Refining an antibody against a Listeria transposon-transfer assisting protein

The target is a transposon-transfer assisting family protein from Listeria, or possibly one domain of it. The binder is an antibody Fv, and the starting design has no position on the target that can be modelled reliably. The structures and binding effects described here may be plausible, but all are predictions, not measurements.

Target sequence: MNLFTIEEQHLICIFDTFTRAHLLTDMRICLPYIENNELKSIMLDVIKKIEMIDDGIFDVLPLDFANYYNKEME

Starting design: VH: EVQLVQSGAEVKKPGESLRISCKGSGYTFINPYMTWVRQMPGKGLEWMGRINLNDSGANYSPSFQGHVTISADKSISTAYLQWSSLKASDTAMYYCARIFPLLKDNGNYWGQGTLVTVSS VL: DIQMTQSPSSLSASVGDRVTITCRASQSVSSLLNWYQQKPGKAPKLLIYAASSLQSGVPSRFSGSGSGTDFTLTISSLQPEDFATYYCQQLYSARPLTFGQGTKVEIK

Backbone model:
């Protein structure tokens, strides 16, 4: 049961994910300035998914996808 | 609009501490990150880490984790790079920069660099 | 870490030549790649962002292409002011945001 698609994991990897509130704030600020419509749509989906979970769940999510993905591919 | 002004050149001895600074003007909420980059003499660019200016959370390259501290003082729009004990191998040019890939002008603002020389 | 490997490490070319520099990532970085120019004693200058987008004020002789793992910076007609070292940087993974090792371009 994967909460995020591979494309969504890509977007999350760009940000620091210290807290749910700060991640959402950073993503919302960037959103209007994203020129690529497909990327903007993916960002919107990520924002919606993160909005649906509480801080307690967020704090235990394994969001280090780049490091985790690299180990799987090695 | 955004300008990054770094502190002046430093000459230090091994074992001494040092804090260098990068003062930004024209900062906006759009790009929260301030990045530090090292360039050793005659060598390439190395990403050291970045700090989120909104929450002061710092993220480090594994090569620099535990050797340097990145911090910020939002009240004066300034980021810091700090060593508790310098080594001769810390001799390098250090840049601050605004780098974030989702924005049109990411990577467009760099400080002028701070030369740090560590010699016995 | 995502390794970024540039080729060649250095090159010599004449004014007017077409110059091509490549950057290869050890895993996909999508199109999240910057190209920089750096002249001695100066901070890097952004040329290309998002793999192929030309930064404002950069001459149109510079272009970028590629996606995934293989990227190219092209200078269509080399000029004397293009003496510099060129770096790619992946911006896909913030642990760390890796630079390539650089390509030094020398005239003649």
């Amino acid at each position: 049961m994967n909460l995020f698609t591979i494309e969504e994991q890509h977007l999350i990897c760009i940000f620091d994910t210290f807290t749910r509130a700060h991640l959402l704030t950073d993503m919302r600020i960037c959103l209007p300035y994203i020129e690529n419509n497909e990327l903007k749509s993916i960002m919107l989906d990520v924002i919606k998914k993160i909005e649906m979970i509480d801080d307690g769940i967020f704090d235990v999510l394994p969001l280090d996808f780049a490091n985790y993905y690299n180990k799987e591919m090695e | 609009e955004v300008q990054l002004v770094q502190s002046g050149a430093e000459v230090k001895k091994p074992g001494e501490s040092l804090r260098i600074s990068c003062k930004g003007s024209g900062y906006t909420f759009i790009n929260p990150y301030m990045t530090w980059v090292r360039q050793m003499p005659g060598k390439g660019l190395e990403w050291m880490g970045r700090i989120n200016l909104n929450d002061s959370g710092a993220n480090y390259s594994p090569s620099f984790q535990g050797h340097v501290t990145i911090s910020a003082d939002k009240s004066i729009s300034t980021a810091y790079l700090q060593w508790s004990s310098l080594k001769a191998s810390d001799t390098a040019m250090y840049y601050c920069a605004r780098i974030f890939p989702l924005l049109k002008d990411n990577g467009n603002y760099w400080g002028q660099g701070t030369l740090v020389t560590v010699s016995s | 870490d995502i390794q970024m490997t540039q080729s060649p490490s250095s090159l010599s070319a004449s004014v007017g030549d077409r110059v091509t520099i490549t950057c290869r990532a050890s895993q996909s970085v999508s199109s999240l790649l910057n190209w920089y120019q750096q002249k001695p004693g100066k901070a890097p200058k952004l040329l290309i962002y998002a793999a192929s987008s030309l930064q404002s004020g950069v001459p149109s002789r510079f272009s970028g292409s590629g996606s995934g793992t293989d990227f190219t910076l092209t200078i269509s007609s080399l000029q004397p002011e293009d003496f510099a070292t060129y770096y790619c940087q992946q911006l896909y993974s913030a642990r760390p945001l890796t630079f390539g090792q650089g390509t030094k371009v020398e005239i003649k």

Residues are numbered sequentially along each chain, not by an antibody scheme. Each trial mutates the best design so far, called the reference, and is compared with it.

Trial 1. Heavy-chain L102Y/L103Y turns neighboring leucines in CDR-H3 into tyrosines. With the start unplaced, neither leucine has known contacts. Predicted binding is reduced. The variant has no dependable pose either, so contacts cannot explain the drop.

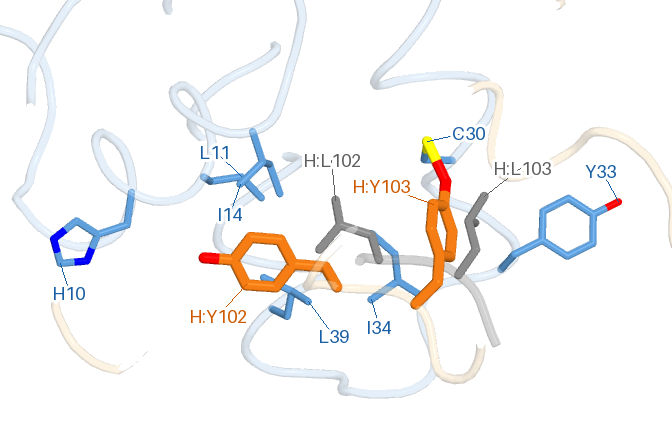
Heavy-chain L102Y/L103Y with target H10, L11, I14, C30 and Y33; in the close-ups, old side chains are gray, new ones orange and target residues blue. Here and below, any dashes link polar atoms that lie close in one sampled model; the text counts only contacts that most of the models share.

Trial 2. Heavy-chain L102F/L103F gives the same unplaced leucines aromatic rings without hydroxyls. Predicted binding is essentially unchanged, and the pose stays uncertain. Comparison with the tyrosines suggests that this pair tolerates bulk better than added polarity.

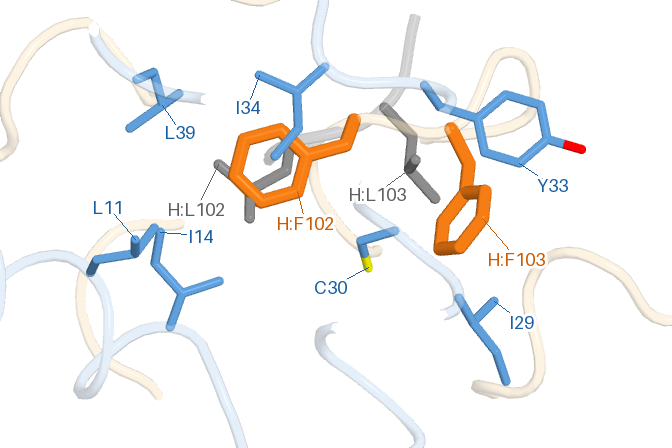
Heavy-chain L102F/L103F with target L11, I14, C30, Y33 and I34.

Trial 3. Heavy-chain R50G removes a charged side chain from CDR-H2, while light-chain L91F enlarges one in CDR-L3. Neither original residue has an established partner. The calculation disfavors the pair. No reliable pose emerges, and the effects cannot be separated.

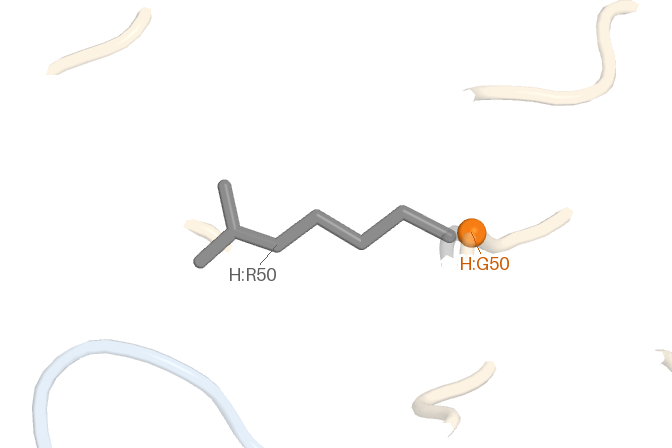
Heavy-chain R50G, with the old binder laid onto the new pose and no target residue near enough to draw.

Trial 4. Heavy-chain R50N/D55V neutralizes a positive and a negative charge in CDR-H2, both still without defined contacts. This variant ranks lower and remains unplaced. It shares the loss of heavy-chain R50 with the previous trial, though the accompanying mutations could also be responsible.

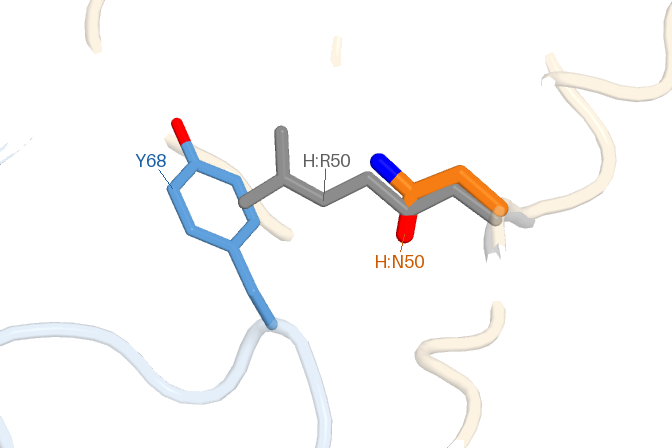
Heavy-chain R50N with target Y68, the old binder laid onto the new pose.

Trial 5. Light-chain Y92F takes the hydroxyl off a CDR-L3 tyrosine whose partners are unknown. The ranking hardly moves and the antibody finds no settled position. The hydroxyl appears to add little, and the start remains the reference.

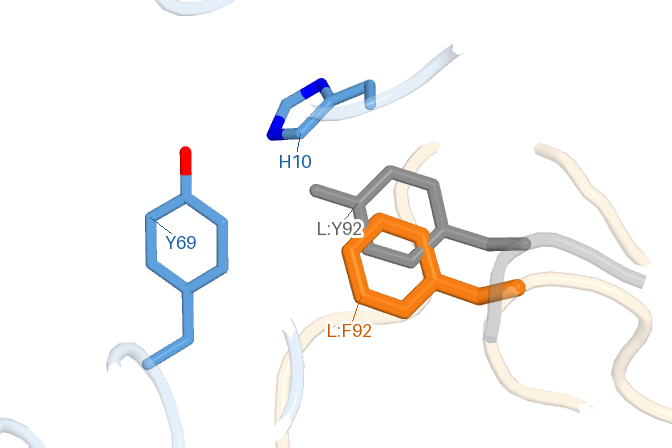
Light-chain Y92F with target H10 and Y69.

Trial 6. Light-chain S28R/Y92Q puts an arginine in CDR-L1 and a glutamine in CDR-L3, replacing residues with no assignable contacts. Predicted affinity rises, and the model now has a defined pose. Light-chain Q92 rests against target H10 and hydrogen-bonds to its backbone, while light-chain R28 has no consistent partner. A flexible amide may suit this helical site better than a ring, but neither mutation is tested alone. Both are carried forward.

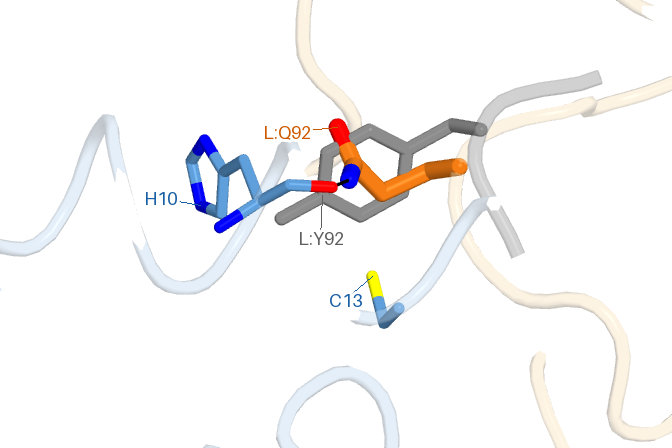
Light-chain Y92Q with target H10 and C13.

Trial 7. Heavy-chain R50A shortens an arginine that, in the new reference, forms a salt bridge with target D16 and a hydrogen bond to the backbone of target I14. Predicted affinity falls, and the pose becomes unreliable. Arginine probably anchors the antibody by pairing with the acid while also reaching the backbone. This fits the earlier losses with glycine and asparagine here.

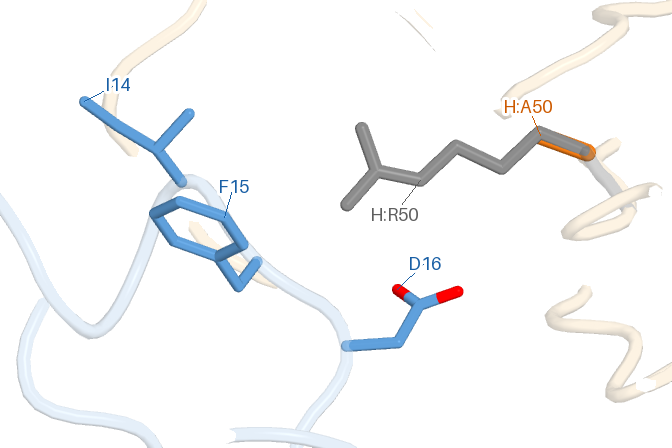
Heavy-chain R50A with target I14, F15 and D16, the variant laid onto the earlier design's pose.

Trial 8. Heavy-chain Y33S replaces a CDR-H1 tyrosine that lies against target D16 and hydrogen-bonds to its backbone. The serine variant is disfavored by the calculation and can no longer be placed with confidence. Serine keeps a hydroxyl but likely lacks both the reach to deliver it and the surface of the ring.

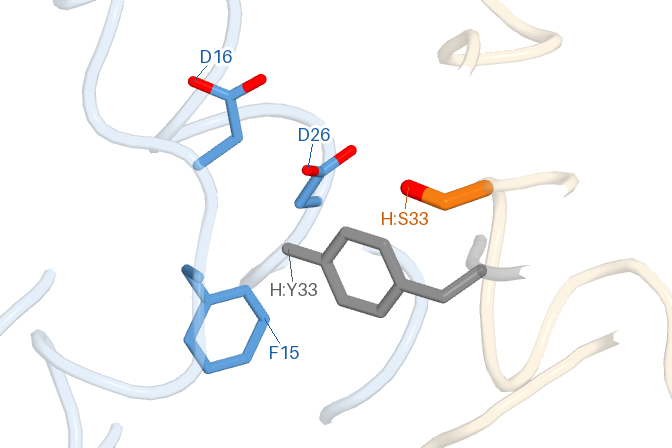
Heavy-chain Y33S with target F15, D16 and D26.

Trial 9. Heavy-chain N54Q/L103R alters CDR-H2 and CDR-H3 together. The asparagine only grazes target D26 and I29, whereas the leucine sits against target C30 and Y33. Predicted binding is reduced, with no trustworthy pose remaining. A charge may be unwelcome on that largely nonpolar helical patch, although the glutamine could contribute too.

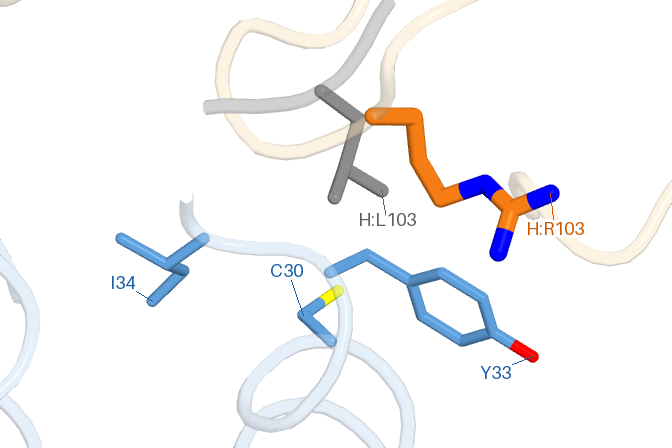
Heavy-chain L103R with target C30, Y33 and I34.

Trial 10. Light-chain R95V exchanges a CDR-L3 arginine, hydrogen-bonded to target T17, for a short branched side chain. The design ranks lower and its placement becomes uncertain. Valine's side chain cannot hydrogen-bond, so the loss may reflect a missing polar link to this target loop.

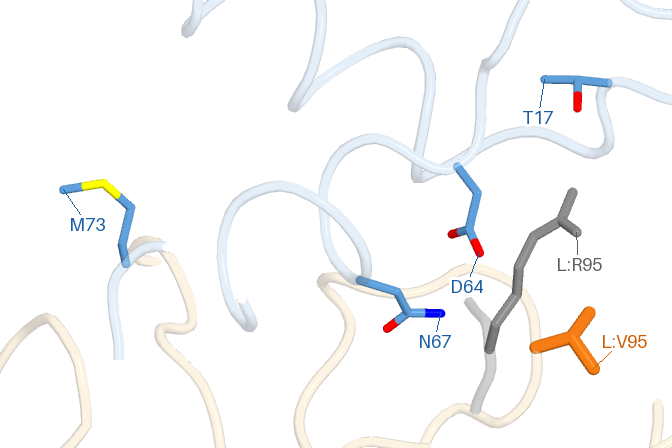
Light-chain R95V with target T17, D64, N67 and M73.

Trial 11. Heavy-chain D55Y replaces a CDR-H2 aspartate that touches and hydrogen-bonds to target H22. Predicted binding is improved. The tyrosine gives up that bond but lies across target H22 and T25. Elsewhere, light-chain R28 gains a backbone hydrogen bond with target N70, and heavy-chain N52 loses its packing against target H22. Broader coverage of the helix probably outweighs the lost bond, and removing an acid near target D26 may help. This becomes the reference.

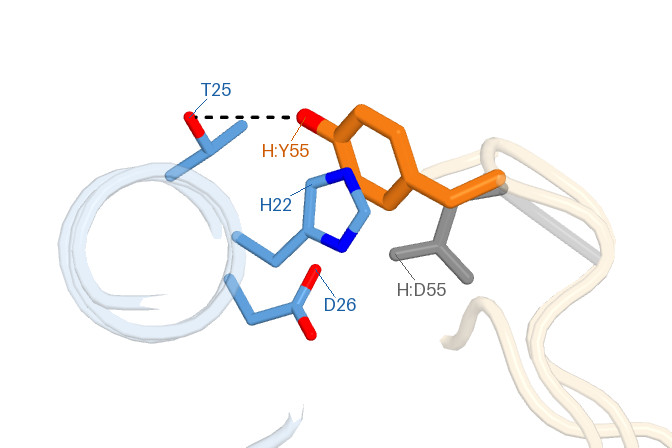
Heavy-chain D55Y with target H22, T25 and D26.

Trial 12. Heavy-chain A58I enlarges a CDR-H2 alanine that just brushes target F18. The calculation disfavors it. Isoleucine makes no more contact than alanine did. Heavy-chain Y33 gains a hydrogen bond to target D26, but heavy-chain N59 stops packing against target D16, and the bond between light-chain R28 and target N70 disappears. The extra bulk seems to shift the interface without filling anything.

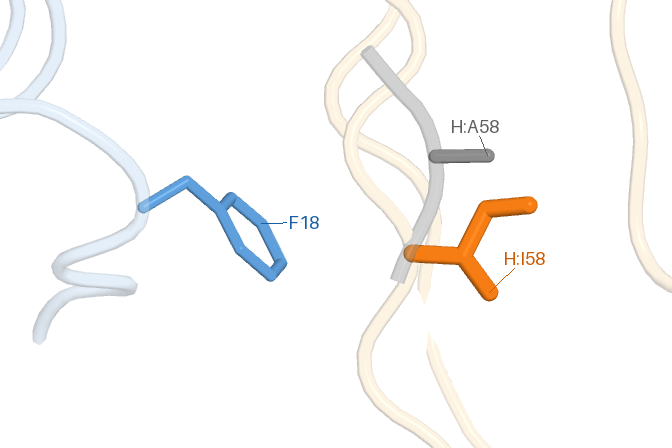
Heavy-chain A58I with target F18.

Trial 13. Heavy-chain L102I reshapes the CDR-H3 side chain nestled among target L11, I14 and F15. Predicted affinity holds about level. Isoleucine keeps target I14 and F15 and trades L11 for I34 and L39, while light-chain L32 and Q92 lose their packing on target I14 and H10, respectively. Gains and losses apparently cancel, and the leucine stays.

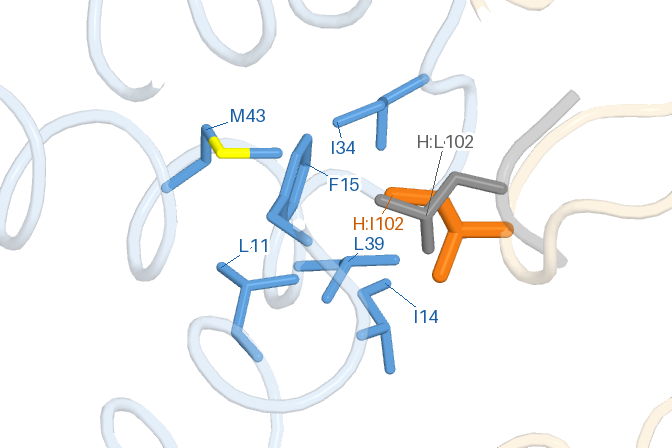
Heavy-chain L102I with target L11, I14, F15, I34 and L39.

Trial 14. Heavy-chain Y55A removes the ring covering target H22 and T25, while light-chain A94I enlarges a CDR-L3 residue in faint contact with target C13, I14 and D16. Predicted affinity falls sharply. Heavy-chain A55 retains only target H22, light-chain I94 presses on target I14, and heavy-chain N59 loses its packing against target D16. Losing the ring is a likely cause, given trial 11, but crowding by the isoleucine may share the blame.

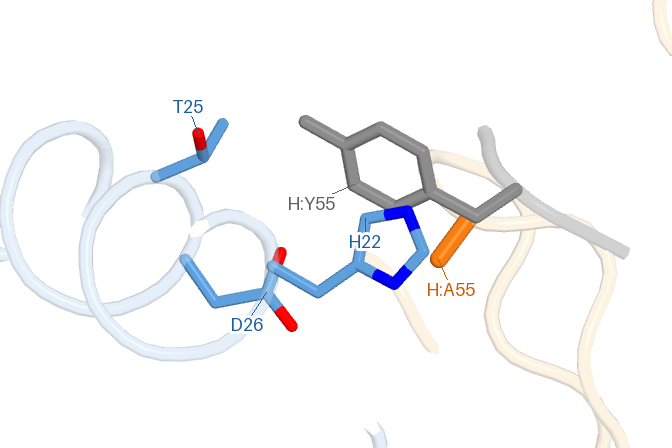
Heavy-chain Y55A with target H22, T25 and D26.

Trial 15. Heavy-chain G57E adds an acidic side chain at a CDR-H2 glycine that skims target F18. The variant ranks higher. The glutamate lies along target F18 and H22 and hydrogen-bonds to the histidine, while contact with target C30 passes from heavy-chain F100 to heavy-chain I30. Its methylene groups likely supply packing while its carboxylate restores the kind of bond that heavy-chain D55 once made. The mutation joins the reference.

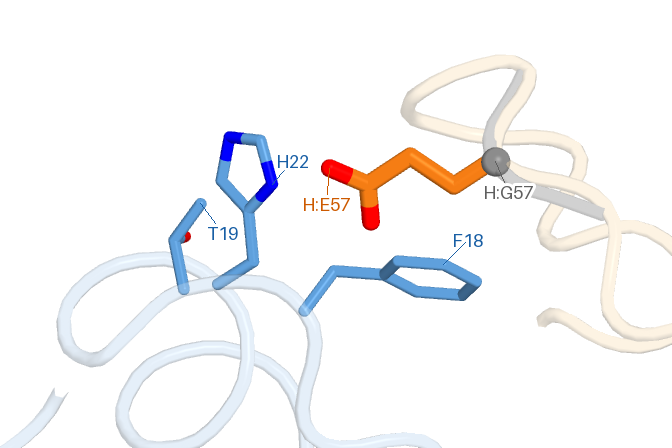
Heavy-chain G57E with target F18, T19 and H22.

Trial 16. Light-chain L32R/A94G changes a CDR-L1 leucine resting on target I14 and an alanine lightly touching target C13 and D16. Predicted binding stays much the same. The arginine keeps the contact with target I14, and the glycine forms a hydrogen bond with target C13, backbone to backbone. That added bond brings no evident net gain, so the reference stands.

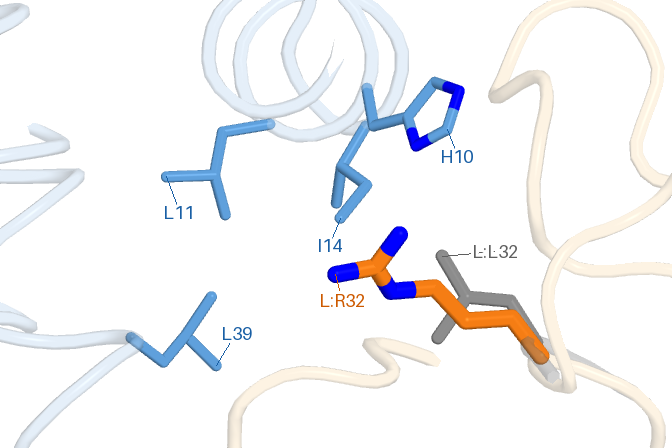
Light-chain L32R with target H10, L11, I14 and L39.

Trial 17. Light-chain L32R is made alone, again replacing the leucine against target I14. It ranks about level with the reference and is not kept. Arginine maintains the contact, probably through its aliphatic stem, though heavy-chain I30 loses target C30. By comparison with trial 16, light-chain A94G also seems close to neutral.

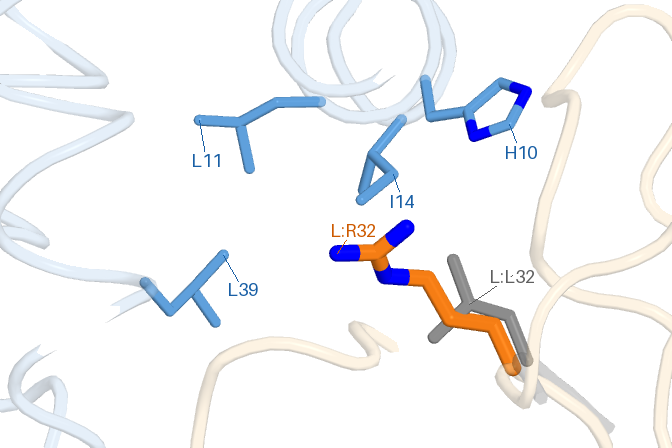
Light-chain L32R with target H10, L11, I14 and L39.

Trial 18. Heavy-chain K104R swaps one basic residue for another in CDR-H3, where the lysine has only marginal contact with target E35. Predicted binding is effectively unchanged. The arginine finds no lasting partner, although heavy-chain L102 gains contact with target L39 and light-chain Q27 hydrogen-bonds to target N70. The position probably lies at the fringe of the interface, and the lysine is retained.

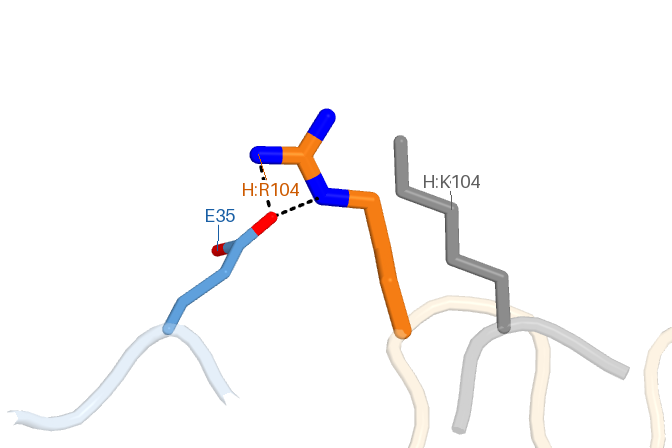
Heavy-chain K104R with target E35.

The best design overall is the reference from trial 15, carrying light-chain S28R/Y92Q and heavy-chain D55Y/G57E. It ranks far higher than the start, and its predicted interface is moderately confident.

Final design: VH: EVQLVQSGAEVKKPGESLRISCKGSGYTFINPYMTWVRQMPGKGLEWMGRINLNYSEANYSPSFQGHVTISADKSISTAYLQWSSLKASDTAMYYCARIFPLLKDNGNYWGQGTLVTVSS VL: DIQMTQSPSSLSASVGDRVTITCRASQRVSSLLNWYQQKPGKAPKLLIYAASSLQSGVPSRFSGSGSGTDFTLTISSLQPEDFATYYCQQLQSARPLTFGQGTKVEIK

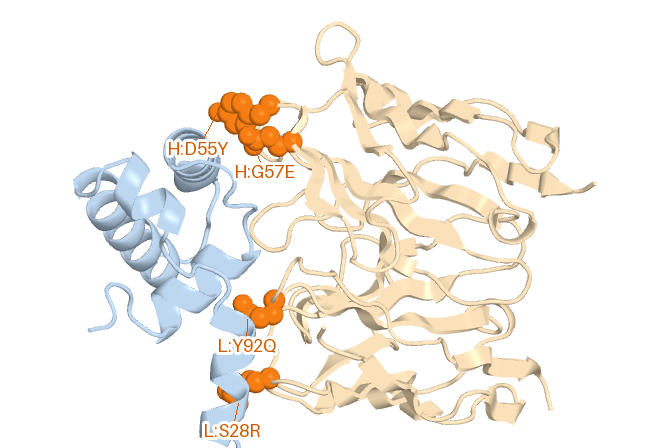
The final complex, with the target pale blue, the binder pale orange and side chains that differ from the start shown as orange spheres.

The predictions favor a binder that holds the loop around target D16 with long side chains able to hydrogen-bond. Heavy-chain R50 supplies a positive charge and heavy-chain Y33 a ring with a hydroxyl, supported by heavy-chain N59. Light-chain R95 is also worth keeping. Around target F18, H22 and T25, the favored combination is an aromatic ring at heavy-chain 55 and a glutamate at heavy-chain 57, with heavy-chain N52 bonding to nearby target D26.

The nonpolar surface is covered by hydrophobic residues: heavy-chain F100, P101 and L102 and light-chain L32 over the patch formed by target L11, I14 and F15, and heavy-chain I30 and L103 around target C30. Isoleucine at heavy-chain 102 and arginine at light-chain 32 are tolerated without gain. Light-chain Q92 bonds to the backbone of target H10 and touches target Y69, though its predicted benefit is seen only together with light-chain R28.

The calculations argue against shortening heavy-chain R50, heavy-chain Y33 or light-chain R95, and against branched bulk at heavy-chain 58. Less certainly, because the mutations come in pairs, they disfavor tyrosines at heavy-chain 102 and 103, a positive charge at heavy-chain 103, and trimming heavy-chain Y55 while enlarging light-chain A94.